# Designing a minibinder against a Cyanobacteriota transposase

The target is a transposase from Cyanobacteriota, or possibly one domain of it.

Target sequence: MVTNNREYQSLELQESTSSMNGNLSANDNVLIQENISHTRFYGSYQNCMEIYASLEQVEAYFNNHASWFSRCAEPMKVNPLSEKSYALVVGKFGAFGYDVEPKIGLELSAPQDREYHIRTIPLPDYQSPGYEVDYKSLTRLIDGVDGITRVEWELDLVVELHFPKFIQRLPHALIQSTGSRILNQIVHQISRRLTRKVKKDFYQSLNIPFPLIKKHC

Starting binder sequence: SSPLGFDEEQIRAIMELVYFFFFPVKKDIDQEEFFEKIREIVKNSKSTKEFMESLVALADEILNQ

In silico complex, binder last:
Amino acid sequence: MVTNNREYQSLELQESTSSMNGNLSANDNVLIQENISHTRFYGSYQNCMEIYASLEQVEAYFNNHASWFSRCAEPMKVNPLSEKSYALVVGKFGAFGYDVEPKIGLELSAPQDREYHIRTIPLPDYQSPGYEVDYKSLTRLIDGVDGITRVEWELDLVVELHFPKFIQRLPHALIQSTGSRILNQIVHQISRRLTRKVKKDFYQSLNIPFPLIKKHC
Amino acid sequence: SSPLGFDEEQIRAIMELVYFFFFPVKKDIDQEEFFEKIREIVKNSKSTKEFMESLVALADEILNQ
Repeated sequence: MVTNNREYQSLELQESTSSMNGNLSANDNVLIQENISHTRFYGSYQNCMEIYASLEQVEAYFNNHASWFSRCAEPMKVNPLSEKSYALVVGKFGAFGYDVEPKIGLELSAPQDREYHIRTIPLPDYQSPGYEVDYKSLTRLIDGVDGITRVEWELDLVVELHFPKFIQRLPHALIQSTGSRILNQIVHQISRRLTRKVKKDFYQSLNIPFPLIKKHC
Repeated sequence: SSPLGFDEEQIRAIMELVYFFFFPVKKDIDQEEFFEKIREIVKNSKSTKEFMESLVALADEILNQ
């Protein structure tokens, strides 16, 4: 007797038949997935900061993200995949009896017109257990007044979770709205922390004293 | 049962769902203390709005520690 339990040992996935035989070996199938709750959570954020340095200095820093991305992303663990892509370890999740440590691939596109795009990419040799993440962000460098650079960014995040059967008893609207509100607060916290770390790292990389006046747009 | 009609399995699912969102940003959350706070919110909330506001307030508390 074979049971497909790829994602959680404590979960029981129903077998499915795609056509006639999606049932018995390592196959996931449509019928199994029809019994798993899918809930999407949405986060979005936009903000700006001023860096007391020329556009060219800030551009050179952002073009060289390989030199600083991992340290500014702490406490998330970052594993470089290439010169422009990274695997982020998002955290640990426990259903009682086992742990899951989700990973997300991010690709930083080549800059165009001082715009920097980040998006999720598939990770090699990794199948995510019970989740999907769609992340997109855009950072723009704007020439400011008197040698100040304005950095604007925006992001959109969609997290889809495939819950165990017992969670399906919860009111879907309650799960969705509560999860999305909490996700937005977490996105705001991470974004503020990353902004401070990047700005501090920038000034240190140029041996420039950190400005005493902190201004947000 | 709670005023919103959650049974023990639903309360546990709520606790795990909310914990899922905080683990990436706060690695040293005391899980038992966190679950106790969620259980109190579930037991004391009399409306969906109150429940959501209490969970958001808990998020603010955790993120400001």

Every structure and outcome here is a computed prediction, and none has been checked by experiment.

## The binder's first and third helices

Would P24A+D60N+L63E strengthen the starting binder's predicted grip on the target? No, it weakens it. The binder's first helix loses a proline, while its third loses a negative charge at position 60 and gains one in place of a leucine. Neither design is placed reliably on the target, so contacts cannot explain the drop. The starting design remains the template, the best design so far, on which each round builds.

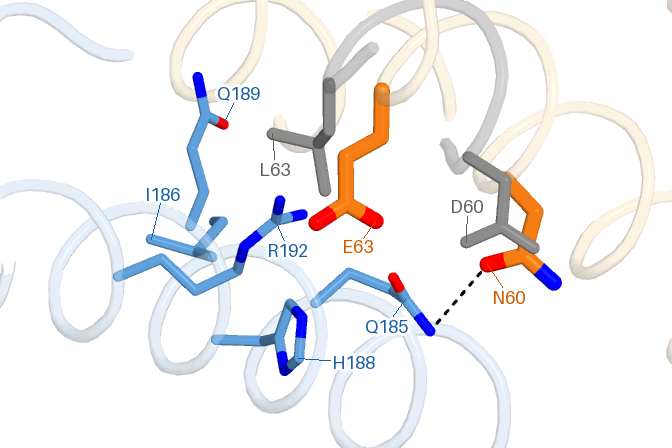
Binder substitutions L63E+D60N are shown with old side chains in gray and new ones in orange, alongside target Q185, I186 and Q189 in blue. Here and below, any dashes link polar atoms that lie close in one sampled model; some don't hold up in repeat predictions, and the text doesn't count them.

Should F6A+F20Y be avoided? Yes, predicted binding drops. The binder's opening loop loses an aromatic ring, and a ring in its first helix gains a hydroxyl. With no trustworthy binding position before or after, either substitution could be responsible, and both are set aside.

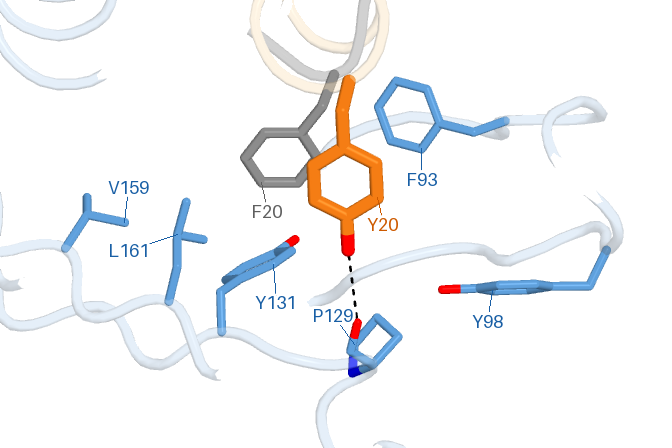
Binder substitution F20Y is shown with target F93, Y98, Y131 and L161.

Does F51V bring about stronger predicted binding than the template's? No, the two are about level. The smaller, branched valine in the binder's third helix rests against target L174, whereas the original phenylalanine's contacts are uncertain. A large ring seems dispensable here, but without a gain the template keeps F51.

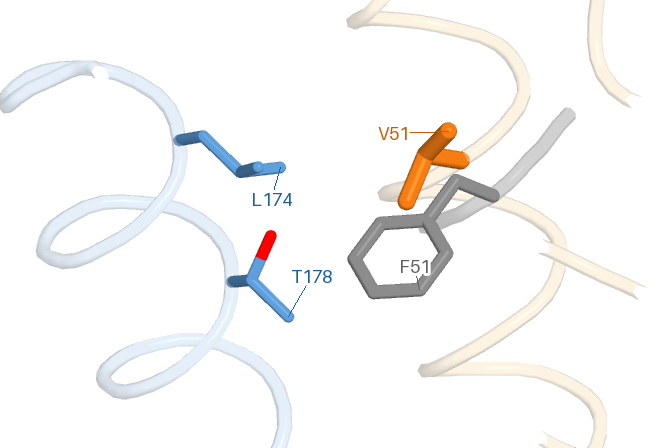
Binder substitution F51V appears beside target L174 and T178.

Would F23Q+M52K+V56I tighten the modelled grip? No, binding stays roughly where it was. A ring in the binder's first helix becomes a polar amide, and its third helix gains a positive charge and a slightly larger branched side chain. The binder's placement stays unresolved, and the substitutions could be individually neutral or cancel out. None is kept.

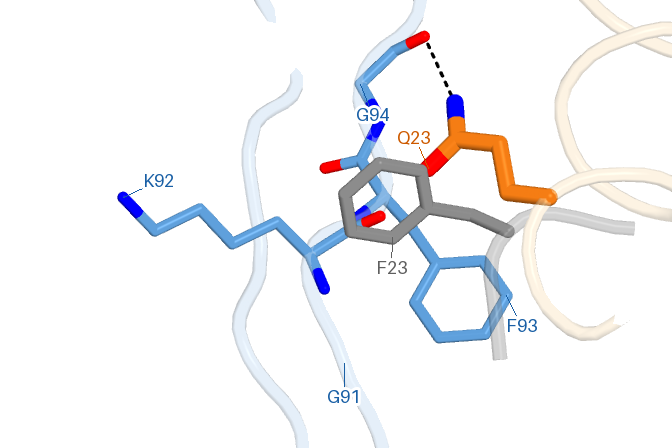
Binder substitution F23Q is drawn with target G91, K92, F93 and G94.

Should P24S be avoided? Yes, computed binding falls, so the template keeps its proline. Serine restores the backbone hydrogen-bond donor that proline lacks, which usually suits a helix. That rule of thumb brings no benefit in the binder's first helix, and there are no dependable contacts to say why.

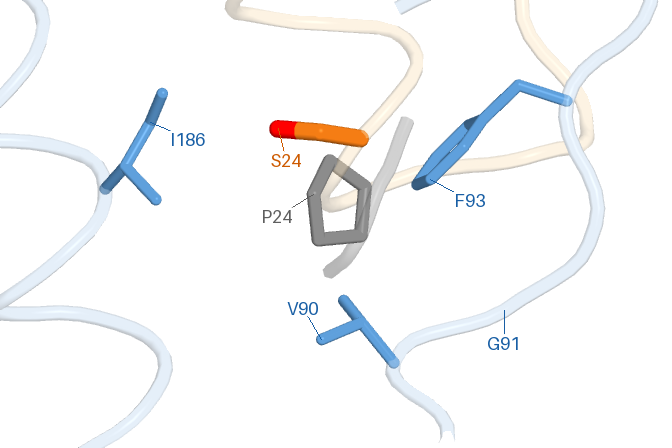
Binder substitution P24S is shown with target V90, G91, F93 and I186.

Does D7Y+Q10M+V56N improve on the template's predicted binding? No, binding weakens. The binder's opening loop loses a negative charge, its first helix trades an amide for a nonpolar chain, and its third helix trades a nonpolar chain for an amide. The complex is too uncertain to show which matters, and the template is unchanged.

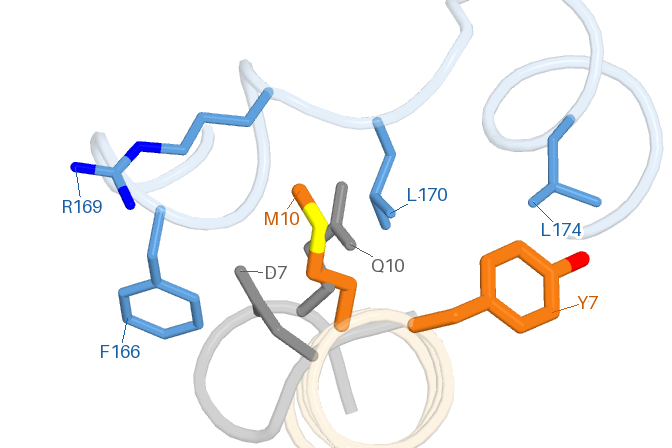
Binder substitutions Q10M+D7Y appear with target F166, R169, L170 and L174.

Would L63N give the binder a firmer predicted hold? No, the hold loosens, and leucine stays. Asparagine is more polar than leucine and less inclined to form a helix. Either property might matter at the end of the binder's third helix, though no reliable structure supports a choice between them.

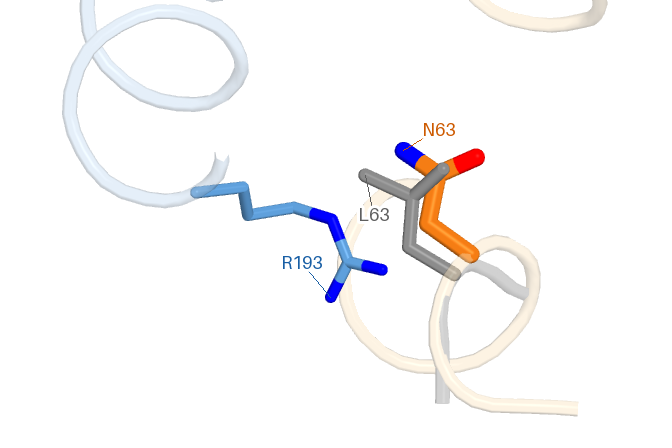
Binder substitution L63N is shown with target R193, with the old binder laid onto the new pose.

## Along the binder's first helix and beyond

Should I14K be avoided? Yes, binding is expected to drop, and the template keeps isoleucine. This round puts a long, positively charged side chain at a nonpolar position in the binder's first helix. Lost hydrophobic packing is a plausible cause, but neither design docks clearly enough to show it.

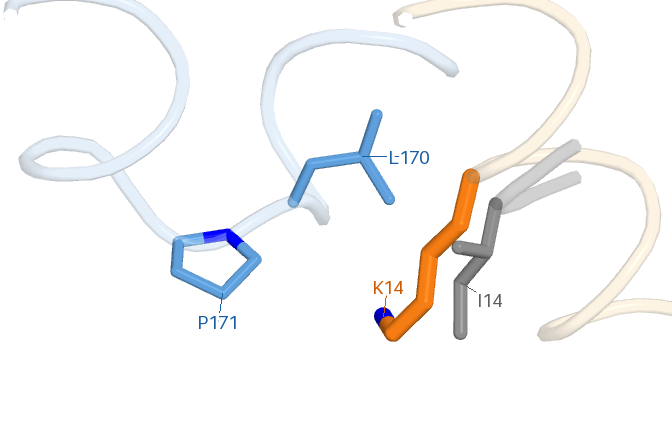
Binder substitution I14K appears with target L170 and P171, with the old binder superimposed on the new pose.

Does Q10R+P24D+L63H produce stronger modelled binding than the template's? No, it is weaker, and all three are left behind. The binder's first helix gains two charged residues, and its third trades leucine for the more polar histidine. Contacts remain unknown. The result echoes earlier losses involving binder positions 24 and 63, although it isolates neither.

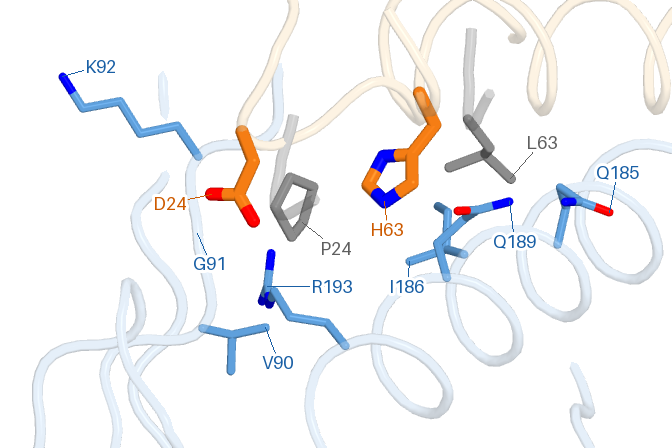
Binder substitutions L63H+P24D are drawn with target V90, K92, Q185, I186 and Q189.

Would I14E+E16F+F35Y strengthen the computed grip? No, it weakens the grip, and the template stands. The binder's first helix gains an acid at position 14 and swaps one for a ring at 16, while its second helix gains a hydroxyl. Both charges have now accompanied a loss at position 14, suggesting a nonpolar preference, but the companion substitutions and unresolved placement leave room for doubt.

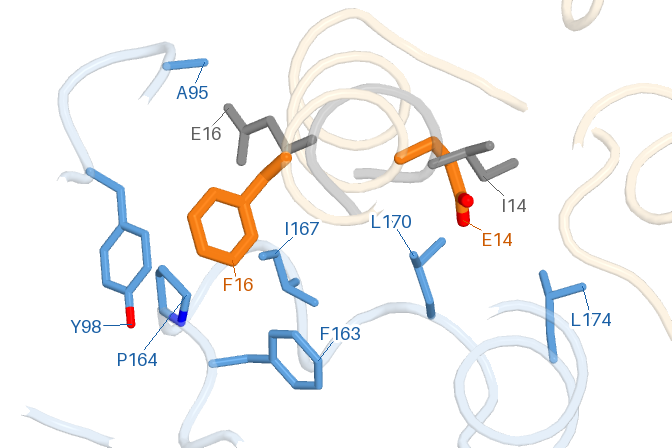
Binder substitutions E16F+I14E are shown with target F163, P164, I167, L170 and L174.

## Binder position 20, its neighbours and the third helix

Should F20E+F21Q be avoided? Yes, predicted binding declines, and the pair is dropped. Adjacent rings in the binder's first helix give way to an acid and an amide. Removing so much hydrophobic surface could cost packing, although the model offers no firm contacts to confirm this.

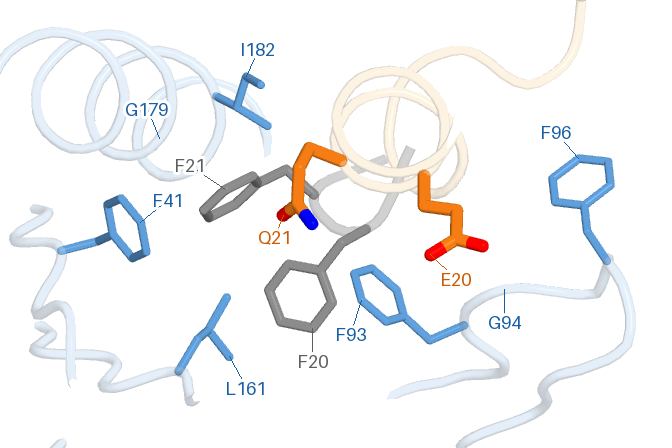
Binder substitutions F21Q+F20E appear with target F41, F93, L161, G179 and I182.

Does F20Y+V56N bring stronger predicted binding than the template's? No, binding weakens, and neither is kept. The substitutions add polarity to the binder's first and third helices, and each has appeared in an earlier losing round. Neither has been tried alone, and the uncertain complex cannot separate their effects.

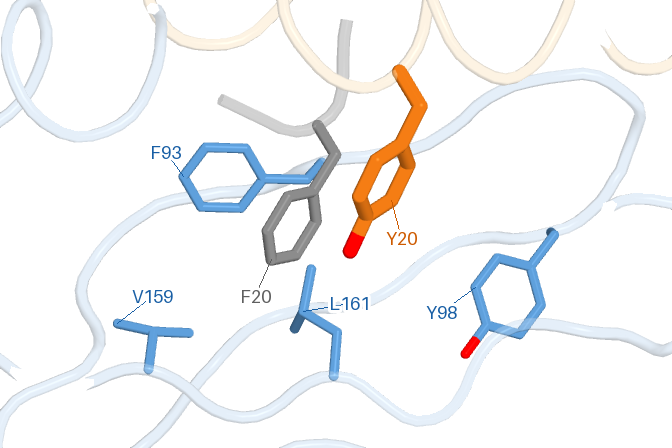
Binder substitution F20Y is drawn with target F93, Y98, V159 and L161.

Would F20R+K27P+T48E strengthen how the binder grips the target in the model? Yes, predicted binding is far stronger, and this design becomes the template. Where the previous template has no dependable placement, R20 in the binder's first helix now hydrogen bonds to the backbone of target H162 and lies against target F163. Arginine suits such a spot because its long stem can cover a ring while its tip donates hydrogen bonds to backbone carbonyls.

Binder P27, in a loop, only grazes target V90, and binder E48, in the third helix, brushes target L174 and S177. The arginine has the most substantial contacts, but proline may also help by stiffening its loop, so the gain belongs to the three together.

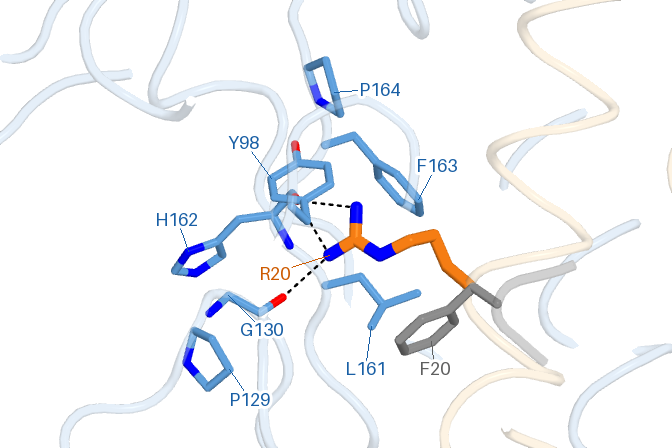
Binder substitution F20R is shown with target G130, L161, H162, F163 and P164.

Should F22L+F51L be avoided? No, it boosts predicted binding, and both leucines join the template. In the binder's first helix, F22 sits against target I182 and I186, whereas L22 only just reaches I182. In the third helix the trend reverses: F51 skims target L174 and T178, whereas L51 settles against L174.

Contacts shift elsewhere too. Binder E9 now meets target F166, binder E16 moves from target F166 to F163, and binder E48 reaches target P171. Meanwhile binder Q10 leaves target L170, and binder L55 leaves target I182. The smaller side chains may let the helices seat differently, although neither substitution can be credited alone.

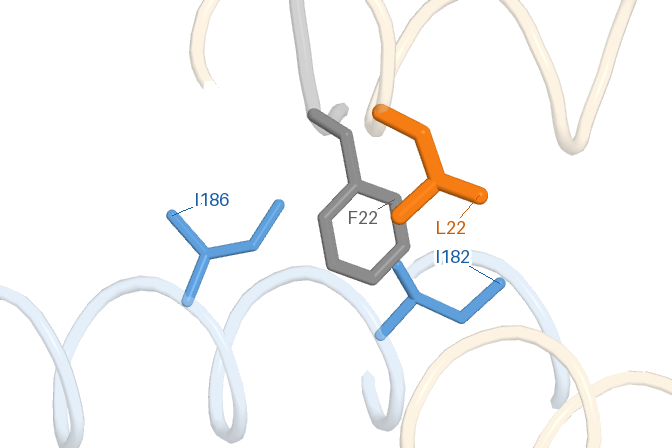
Binder substitution F22L appears beside target I182 and I186.

Does F23A bring about stronger computed binding than that of the new template? Yes, stronger binding is predicted, and the alanine is kept. In the binder's first helix, F23 leans on target K92 and F93, while A23 retains only the contact with F93. In exchange, binder R20 gains a hydrogen bond and packing with target Y131, and binder P24 comes against target F93. The bulky ring may have been keeping its neighbours from these target strands, and alanine also favors a helix.

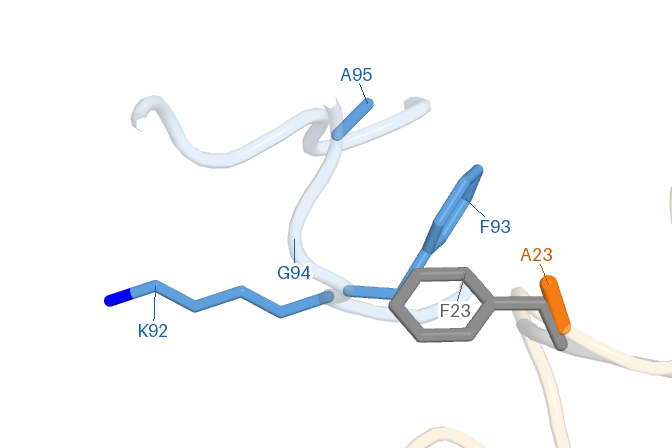
Binder substitution F23A is shown with target K92, F93, G94 and A95.

## The whole interface

The best design carries F20R+F22L+F23A+K27P+T48E+F51L. It is predicted to bind far better than the start, and its interface is modelled with confidence.

Final binder sequence: SSPLGFDEEQIRAIMELVYRFLAPVKPDIDQEEFFEKIREIVKNSKSEKELMESLVALADEILNQ

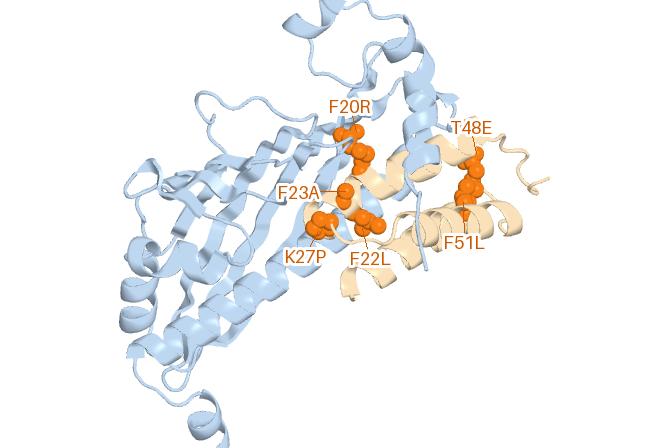
The final complex is shown with the target in pale blue, the binder in pale orange and the side chains that differ from the start as orange spheres.

What does this target want from a binder? The predictions favor a nonpolar face on the binder's first helix. Binder A13, I14 and L17 together cover target F163, F166, I167, L170, I175 and T178, while binder F21 nestles among target F41, L161, G179, I182 and L183. The binder's third helix extends that face, with L51 on target L174, M52 and V56 on target T178 and R181, and L63 on target Q185 and I186.

The favored design also makes specific polar contacts. The acidic binder residues D7 and E9 form salt bridges with target R169. At binder position 20, arginine provides a long hydrogen-bond donor that reaches target Y131 and the backbone of target G130 and H162. Near target F93, the predictions favor compact binder residues: alanine at 23, with prolines at 24 and 27.

The predictions argue against replacing binder P24 with serine, putting a charge at 14 or making 63 polar. They count more tentatively against tyrosine or glutamate at 20, glutamine at 21 and asparagine at 56, which appear only in combinations. They also discourage excess bulk, favoring the leucine pair at 22 and 51 and the alanine at 23 over the phenylalanines they replace.